# Tuning an antibody Fv against a bacterial DUF5655 protein

Target, a bacterial DUF5655 domain-containing protein or one domain of it: MVETQITIDSHFQGKGENVKVIYDRLLSSLRAFGHVHEAPKKGSIHLDHKSGFAGVYLRKNHILLHFRTEYAIDSSRIQKQQQLSARRFKHTVRLDGTSQIDSELLSWLKNAYLLAS

Starting antibody Fv: VH: DVQLQESGPSLVKPSQTLSLTCSVTGDSIKGGRWSWIRKFPGNRLEYMGYVFNPENLLYNPSLKSRISITRDTSKNQYYLDLNSVTTEDTATYYCANGNLKYWGQGTLVTVSA VL: DIVLTQSPATLSVTPGNSVSLSCRASQSIEDNLHWYQQKSHESPRLLIKFATQRLSGIPSRFSGSGSGTDFTLSINSVETEDFGMYFCQQSYDEPYTFGGGTKLEIK

In silico complex, binder last:
């Protein structure tokens, strides 16, 4: 069995150039909240504060962003929503461009960030 | 709620450009993907492509050199141009949002001499 | 391109009976499979997203199952308004693709 090293950079192999642009902008915006550790996994990049607050799945031309809140978000931007417990909801948002990293999205992500502390 | 409405000619001659407009109400097109789909006689559906912005768009490779999808955010409209049409482009054309939840009513375009 | 194969092509059923429609993908698409109904002279109507998630306003007699390559749309106690075409569509990879459809008709 050949052991393959999983890195942040390896996740971008085979992806469109705009995907890296979106990811870098997202990460920069999140770091305004405080410390963010990038934890590359086999199929995703986890974003951690004290624990994981978001998951990033890279596609050819877009990003799927997962995060958790204590409430269900009622927005057409939520592609998929799953109640995990009485006070935990997992949300999926698709990002096709940096313009979608706006104050509304960042307010949701700040809630997820603080929840993970 | 989001509503989409196709408009344009119902008859186009071979070799001409098929041009359609999708008018969107109930949401701004600025923040999403906006799609064109067509349905051929015989019930085959084909995803033609989407526009998000001029730097992020997708065209089905089967149409690559013939298709252009553009938008005008000030009018909240987006457009399909399909060049050099043949009778094989006769279909019902639909506009739809990015996740294909909201569809227009569809417009039949016949390509005939 | 990801090919979606729907079977059967035509399914004849007496109202009140239950049916299952099949969609098979040429590769794993995880849960990125969506089901549409299209009646004559109408646009497609999204019934089920992400293999199992019924949209608001869709009757509970419709349900979806499966993941990976094999997906099923089930209709319990078919009603007369259910007759028409059913399409599956994948959103795993771009461009999106549709299955060839299953026609549900009265027996």
């Amino acid at each position: 069995m050949v052991e393959t090293q999983i890195t942040i950079d390896s996740h971008f192999q085979g992806k469109g150039e705009n995907v890296k642009v979106i990811y870098d902008r997202l990460l920069s915006s999140l770091r305004a909240f405080g410390h963010v550790h990038e934890a590359p996994k086999k199929g995703s990049i986890h974003l951690d504060h004290k624990s994981g607050f978001a998951g990033v799945y890279l596609r050819k031309n877009h990003i799927l962003l997962h995060f958790r809140t204590e409430y269900a978000i009622d927005s057409s931007r939520i592609q998929k929503q799953q109640q995990l417990s009485a006070r935990r909801f997992k949300h999926t948002v698709r990002l096709d461009g940096t313009s979608q990293i706006d104050s509304e999205l960042l307010s949701w992500l700040k809630n997820a960030y603080l929840l993970a502390s | 709620d989001v509503q989409l409405q196709e408009s344009g000619p119902s008859l186009v001659k071979p070799s001409q450009t098929l041009s359609l407009t999708c008018s969107v109400t109930g949401d701004s097109i600025k923040g999403g993907r906006w799609s064109w789909i067509r349905k051929f006689p015989g019930n085959r559906l084909e995803y033609m492509g989407y526009v998000f912005n001029p730097e992020n768009l997708l065209y089905n490779p089967s149409l690559k050199s013939r298709i252009s999808i553009t938008r005008d955010t000030s009018k909240n409209q987006y457009y399909l141009d399909l060049n050099s049409v043949t009778t094989e482009d006769t279909a019902t054309y639909y506009c739809a949002n990015g996740n294909l939840k909201y569809w227009g009513q569809g417009t039949l375009v016949t390509v005939s001499a | 391109d990801i090919v979606l194969t729907q079977s059967p092509a035509t399914l004849s059923v007496t109202p009140g009976n239950s049916v299952s429609l099949s969609c098979r993908a040429s590769q794993s698409i995880e849960d990125n499979l969506h089901w549409y109904q299209q009646k004559s002279h109408e646009s497609p109507r999204l019934l089920i997203k992400f293999a199992t998630q019924r949209l608001s306003g869709i009757p509970s007699r419709f349900s979806g199952s499966g993941s990976g390559t094999d997906f099923t749309l089930s209709i319990n106690s078919v009603e007369t308004e259910d007759f028409g075409m059913y399409f599956c569509q994948q959103s795993y990879d771009e461009p999106y693709t549709f299955g060839g459809g299953t026609k549900l008709e009265i027996k």

The prefixes H: and L: mark the antibody's heavy and light chains, each numbered sequentially rather than by an antibody scheme. Residues without a prefix belong to the target. All structures and binding outcomes here are computed, not measured.

The site combines strand residues Gln79, Lys80 and Arg94 with loop residues Asp96 and Gly97 and helical Gln100. The heavy chain covers the stretch from Arg94 to Gln100, while light-chain carboxylates pair with Lys60, Lys80 and Arg94. Each candidate is built on the running best, initially the starting design, and compared with it.

## The charged center and its flanks

Candidate 1 combines H:R33M, H:L58D and L:E30D. H:Arg33 forms a salt bridge with Asp96 while lying against the like-charged Arg94. H:Leu58 only grazes Asn61, and L:Glu30 grazes Arg59. This variant is predicted to bind far worse. It has no reliable docked position, so the contacts cannot show which substitution is responsible.

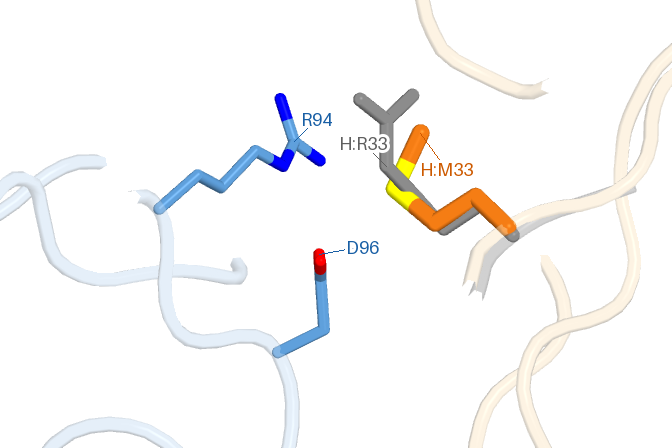
H:R33M overlaid on the earlier pose near Arg94 and Asp96, with the old side chain gray, the new one orange and target residues blue. Dashes in these pictures mark polar contacts in a single prediction; the discussion ignores those that don't recur across predictions.

Candidate 2 makes H:L58G, L:F50L and L:D93G. Besides the light touch of H:Leu58, these affect L:Phe50, which rests against Gln79 and Lys80, and the salt bridge from L:Asp93 to Lys60. Together they sharply lower predicted affinity. No dependable pose emerges, perhaps because a flat aromatic surface and a charge pair disappear at once.

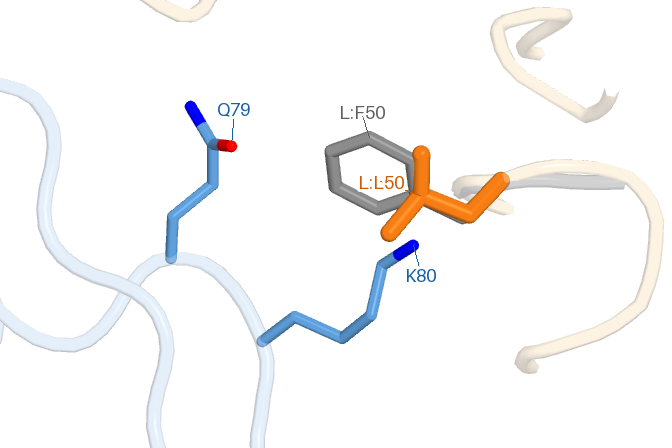
L:F50L overlaid on the earlier pose beside Gln79 and Lys80.

Candidate 3 carries H:G31K, H:G32L and L:E94D. In CDR-H1, H:Gly31 makes a backbone hydrogen bond to Gln100 and H:Gly32 has no lasting contact. In CDR-L3, L:Glu94 pairs with Arg94. Predicted binding is essentially unchanged, and the starting design stays. H:Lys31 keeps the backbone bond and adds a salt bridge to Asp102, H:Leu32 meets Arg77, and H:Asp27 gains a hydrogen bond to Ser76. The shorter L:Asp94 hardly reaches Arg94, which may cancel those gains.

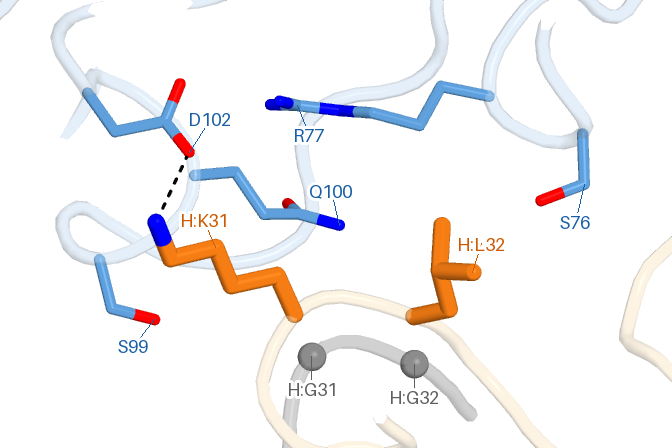
H:G31K and H:G32L with Ser76, Arg77, Ser99, Gln100 and Asp102.

## CDR-H2 and the light-chain contacts

Candidate 4 introduces H:F52L, H:N56L and L:F50T. H:Phe52 lies across Asp96, Gly97 and Gln100, H:Asn56 hydrogen-bonds to the Asp96 backbone, and L:Phe50 covers Gln79 and Lys80. The predicted effect is much weaker binding, and the pose is uncertain. Leucine cannot make the asparagine's hydrogen bond, and neither phenylalanine replacement offers a broad, flat face.

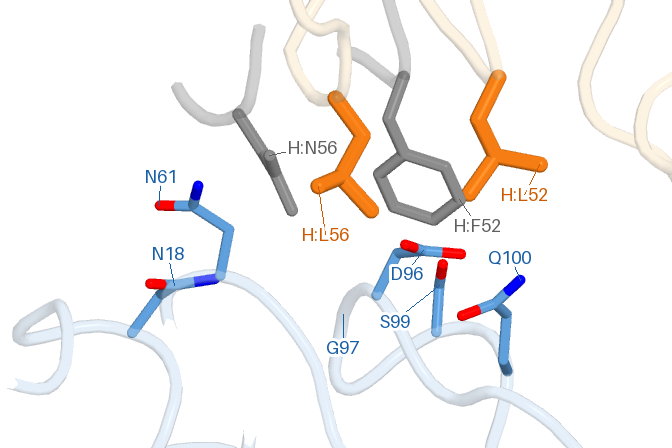
H:F52L and H:N56L with Asn18, Asn61, Asp96, Gly97, Ser99 and Gln100.

Candidate 5 has H:Y50T, L:D31S and L:E94D. H:Tyr50 brushes Asn61, Arg94 and Asp96, while L:Asp31 and L:Glu94 pair with Lys80 and Arg94, respectively. The prediction is a major setback, with no settled pose. Since L:E94D also appears in the neutral candidate 3, suspicion leans toward the lost tyrosine ring or Lys80 salt bridge.

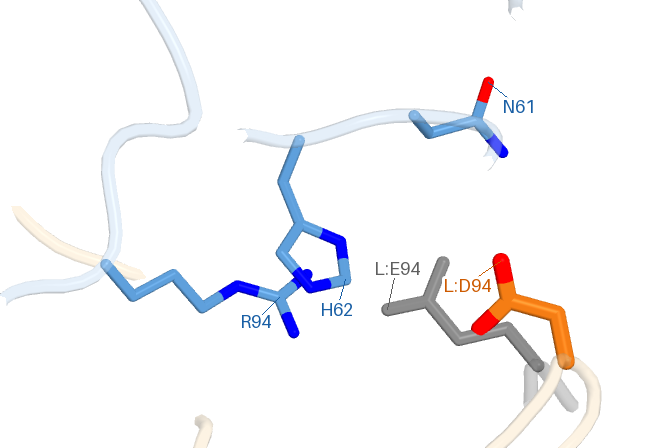
L:E94D overlaid on the earlier pose near Asn61, His62 and Arg94.

Candidate 6 applies H:R33A, H:Y50P and H:N56H to three residues that border Asp96 through a salt bridge, a glancing contact and a hydrogen bond, respectively. The modelled interface binds far worse and cannot be placed reliably. Proline may distort the strand at the base of CDR-H2, on top of the changes around Asp96.

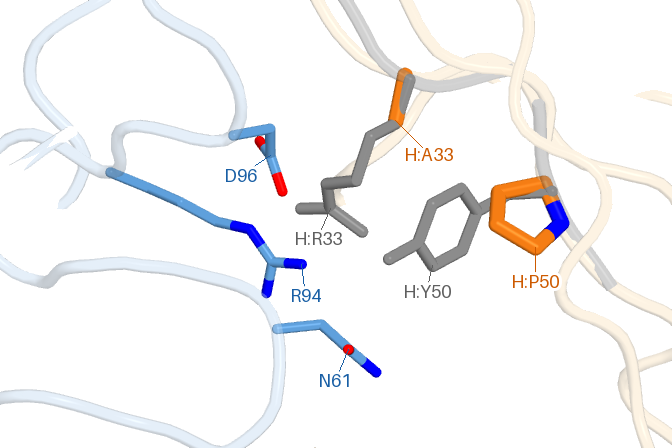
H:R33A and H:Y50P overlaid on the earlier pose near Asn61, Arg94 and Asp96.

Candidate 7 uses L:F50E, L:D93W and L:E94H, replacing the ring over Gln79 and Lys80 and the acidic partners of Lys60 and Arg94. Computed affinity falls steeply, and the docking is unresolved. A glutamate that might pair with Lys80 apparently cannot make up for losing the ring and both CDR-L3 charges.

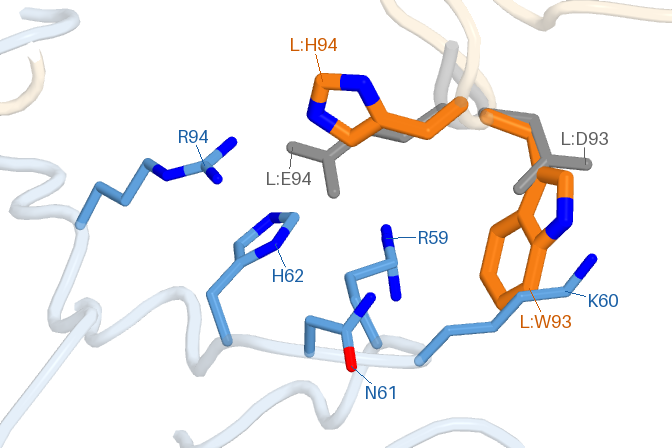
L:D93W and L:E94H overlaid on the earlier pose near Arg59, Lys60, Asn61, His62 and Arg94.

Candidate 8 joins H:R33H, H:F52S and L:F50I. The original residues contact Arg94 and Asp96, the Gly97 loop, and the Lys80 strand, respectively. Predicted binding is severely impaired, with no trustworthy pose. As in candidate 4, both phenylalanines are gone, suggesting that their rings help seat the antibody.

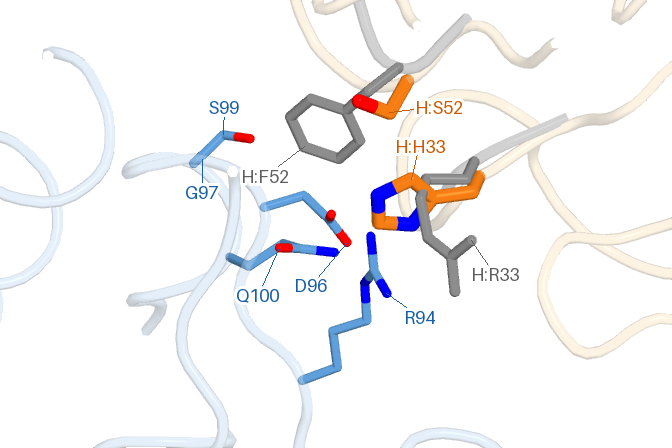
H:R33H and H:F52S overlaid on the earlier pose near Arg94, Asp96, Gly97, Ser99 and Gln100.

## Around Arg94, Asp96 and Gln100

Candidate 9 brings H:G31L, H:R33T and L:Y92F. H:Gly31 holds Gln100 through a backbone bond, H:Arg33 sits between favorable and unfavorable charges, and L:Tyr92 makes no persistent contact. Binding is expected to get stronger, and this becomes the running best, with all three substitutions carried forward.

H:Leu31 keeps the backbone bond and lays its side chain against Gln100. H:Thr33 still touches Asp96, giving up the salt bridge but also the like-charge encounter with Arg94, and L:Phe92 stays off the target. Added packing and reduced repulsion are plausible causes, though neither is isolated. The Asp96 salt bridge is evidently dispensable here, so its loss alone is a poor explanation for candidates 1, 6 and 8.

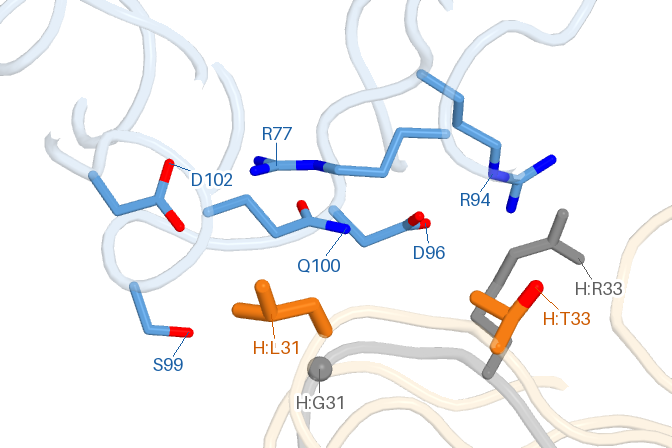
H:R33T and H:G31L with Arg77, Arg94, Asp96, Ser99, Gln100 and Asp102.

Candidate 10 tries H:T33W, H:L57T and L:F92Y. Of the old residues, only H:Thr33 has a steady contact, with Asp96. In the prediction, this is a setback. H:Trp33 leans on Gln79 and Arg94 instead, H:Thr57 skims Asn61, and L:Tyr92 remains out of contact. The large ring may fit the center of the interface poorly.

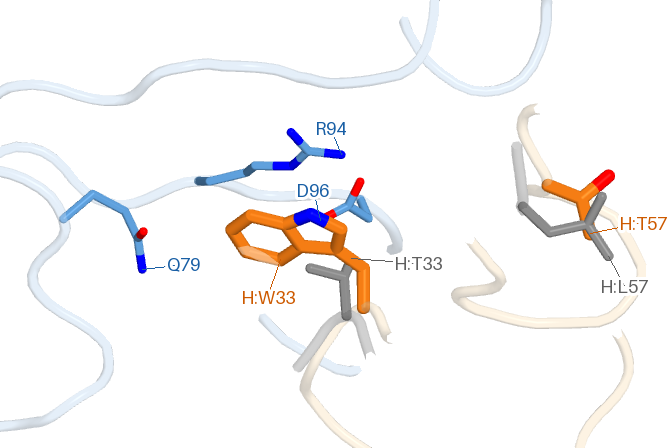
H:T33W and H:L57T with Gln79, Arg94 and Asp96.

Candidate 11 makes H:Y50W, L:D31Q and L:F50L. In the running best, H:Tyr50 hydrogen-bonds to Arg94, while L:Asp31 and L:Phe50 both engage Lys80. The variant is predicted to bind far worse and lacks a credible pose. Tryptophan has no hydroxyl to offer Arg94, and Lys80 loses both its countercharge and its aromatic neighbor; either could contribute.

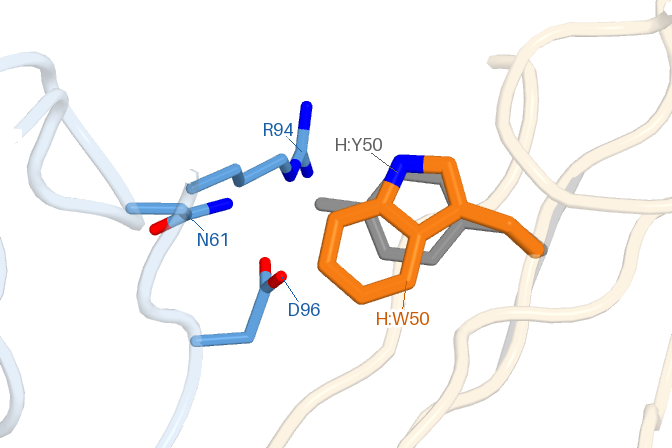
H:Y50W overlaid on the earlier pose near Asn61, Arg94 and Asp96.

Candidate 12 combines H:T33R, at the Asp96 contact, with H:P54E and H:L57T, at positions that stay clear of the target. These leave predicted affinity about where it was, and none is kept. H:Arg33 restores both the Asp96 salt bridge and the closeness to Arg94, and H:Leu31 also reaches Ser99. The other new residues make no lasting contact. Arginine's attraction and repulsion may roughly balance, which cautions against crediting H:Thr33 for candidate 9.

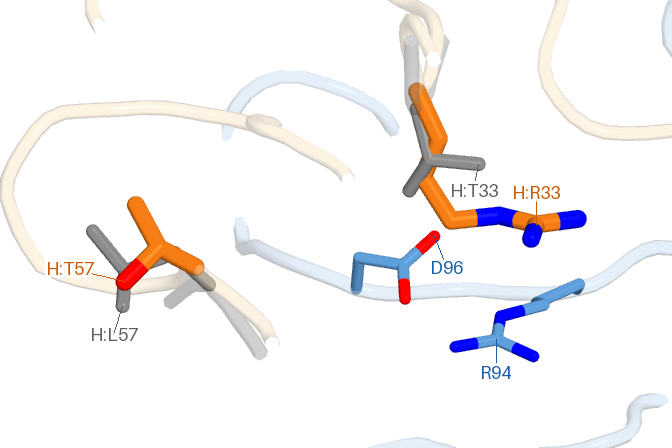
H:T33R and H:L57T with Arg94 and Asp96.

Candidate 13 carries H:L31R, H:N56Y and L:F50D. H:Leu31 sits against Gln100, H:Asn56 now just grazes Asn18 and Asp96, and L:Phe50 covers Gln79 and Lys80. Modelled binding is badly impaired, and the pose is indeterminate. Lysine is tolerated at H:31 in candidate 3, so the lost ring or a crowded H:Tyr56 seems likelier to blame than the positive charge.

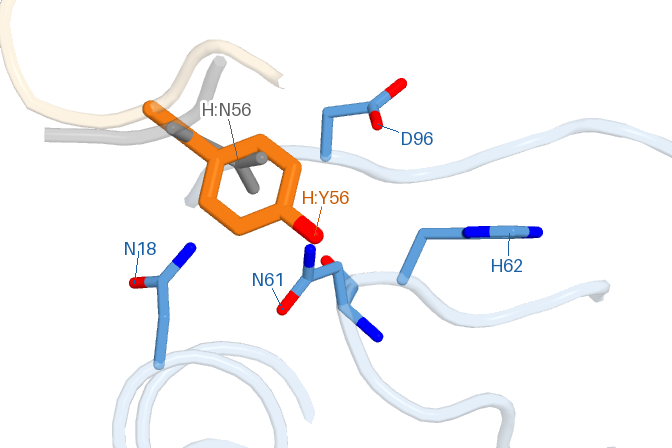
H:N56Y overlaid on the earlier pose near Asn18, Asn61, His62 and Asp96.

Candidate 14 introduces H:L31G, H:Y50H and H:F52L, altering the Gln100 packing, the hydrogen bond to Arg94 and the ring over Gly97. Binding is expected to become much weaker, with no reliable placement. The starting design docks with H:Gly31, which points toward the CDR-H2 changes.

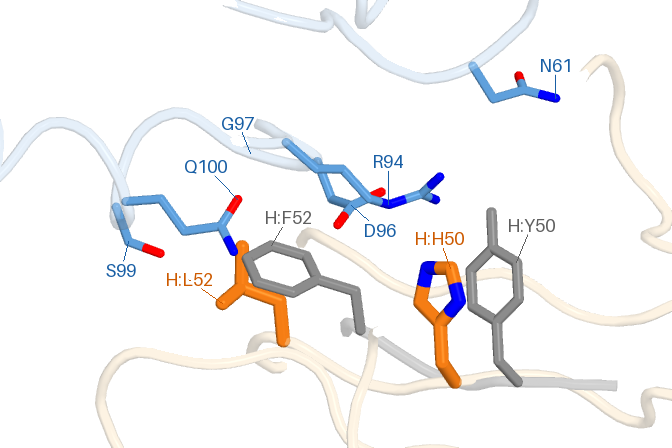
H:F52L and H:Y50H with Asn61, Arg94, Asp96, Gly97, Ser99 and Gln100.

## From the Ser76 loop to Lys80

Candidate 15 has H:G32L, H:L57T and L:I29V, all at positions without a stable target contact. The prediction is an improvement, and all three pass into the new running best. H:Leu32 nestles against Ser76 and Arg77, while H:Thr57 and L:Val29 stay off the target. Leucine probably fills unused space beside this loop, though indirect effects of the other two remain possible. It makes a similar contact in candidate 3, where the shortened L:Asp94 may mask a benefit.

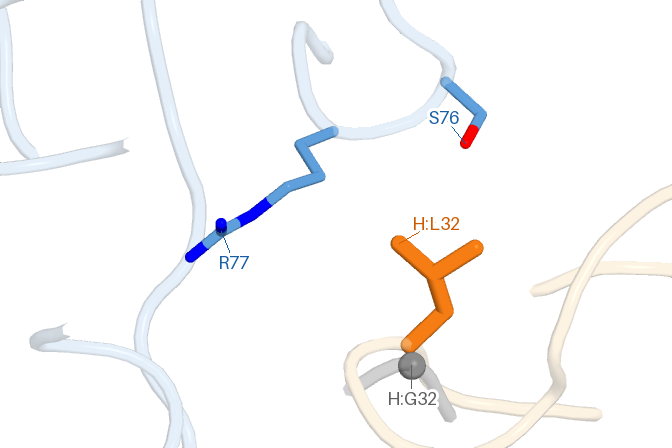
H:G32L with Ser76 and Arg77.

Candidate 16 applies H:N99D, L:D31N and L:F50M. H:Asn99 in CDR-H3 brushes Gln79, L:Asp31 pairs with Lys80, and L:Phe50 lies against both. The computed interface binds far worse and has no well-defined pose. Asparagine keeps aspartate's shape without its charge, and methionine is hydrophobic without being flat, so Lys80 may need more than approximate matches.

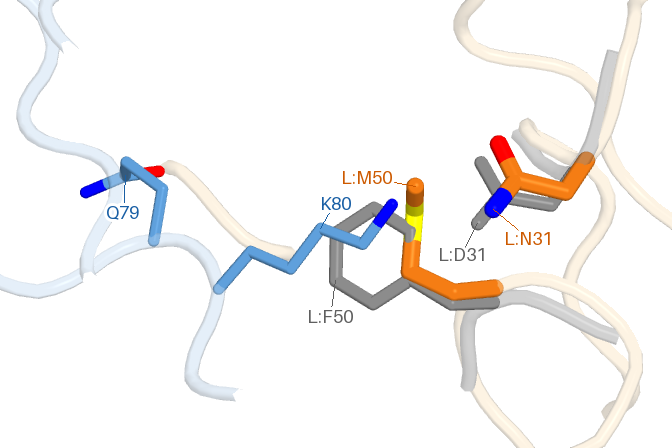
L:F50M and L:D31N overlaid on the earlier pose beside Gln79 and Lys80.

Candidate 17 makes H:L31Q, H:L32Q and H:T33Y. The leucines cover Gln100, Ser76 and Arg77, and H:Thr33 now only lightly touches Arg94 and Asp96. These substitutions greatly lower predicted affinity, despite new polar contacts. H:Gln31 keeps the backbone bond and hydrogen-bonds to Ser99, while H:Tyr33 bonds to Arg94 and presses against it and Asp96. H:Asn56, L:Asp93 and L:Glu94 engage Asn61, Lys60 and His62, respectively.

However, H:Gln32 loses hold of the target, H:Asp27 loses its hydrogen bond to Ser76, and H:Tyr50 no longer lies against Arg94. The new bonds apparently do not repay the lost packing, and the ring at H:33 may displace its neighbors.

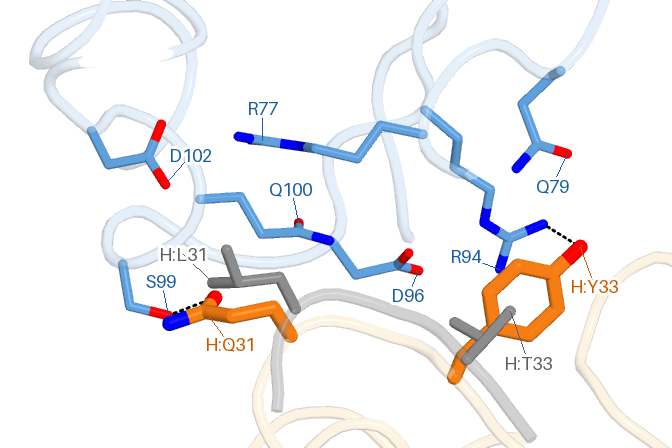
H:L31Q and H:T33Y with Arg77, Gln79, Arg94, Asp96, Ser99, Gln100 and Asp102.

## The assembled interface

The overall best is candidate 15, which carries H:G31L, H:G32L, H:R33T, H:L57T, L:I29V and L:Y92F. It is predicted to bind far better than the starting design, with a confidently modelled interface.

Final sequence: VH: DVQLQESGPSLVKPSQTLSLTCSVTGDSIKLLTWSWIRKFPGNRLEYMGYVFNPENTLYNPSLKSRISITRDTSKNQYYLDLNSVTTEDTATYYCANGNLKYWGQGTLVTVSA VL: DIVLTQSPATLSVTPGNSVSLSCRASQSVEDNLHWYQQKSHESPRLLIKFATQRLSGIPSRFSGSGSGTDFTLSINSVETEDFGMYFCQQSFDEPYTFGGGTKLEIK

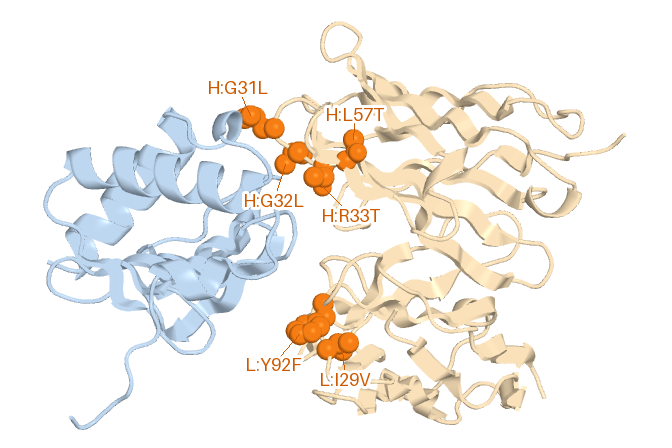
The final complex, with the target pale blue, the binder pale orange and side chains that differ from the start as orange spheres.

The predictions favor leucines at H:31 and H:32, covering Gln100 and the Ser76 loop, with H:Asp27 bonding to Ser76. At H:33, threonine or arginine is accommodated, whereas both candidates with tryptophan or tyrosine there fare worse.

They also favor keeping H:Phe52 over Asp96, Gly97 and Gln100, and H:Asn56 as a small polar partner for the Asp96 backbone. Arg94 is best served by the hydroxyl-bearing ring of H:Tyr50 and the long acidic side chain of L:Glu94. Lys80 is matched by the charge of L:Asp31 and the ring of L:Phe50.

Because substitutions always come in groups, these preferences are inferences. Still, every candidate that replaces H:Tyr50, H:Phe52, H:Asn56, L:Asp31 or L:Phe50 is predicted to bind far worse. The predictions therefore favor preserving that core, adding nonpolar contact at the CDR-H1 edge, and avoiding trades of close packing for extra polar bonds.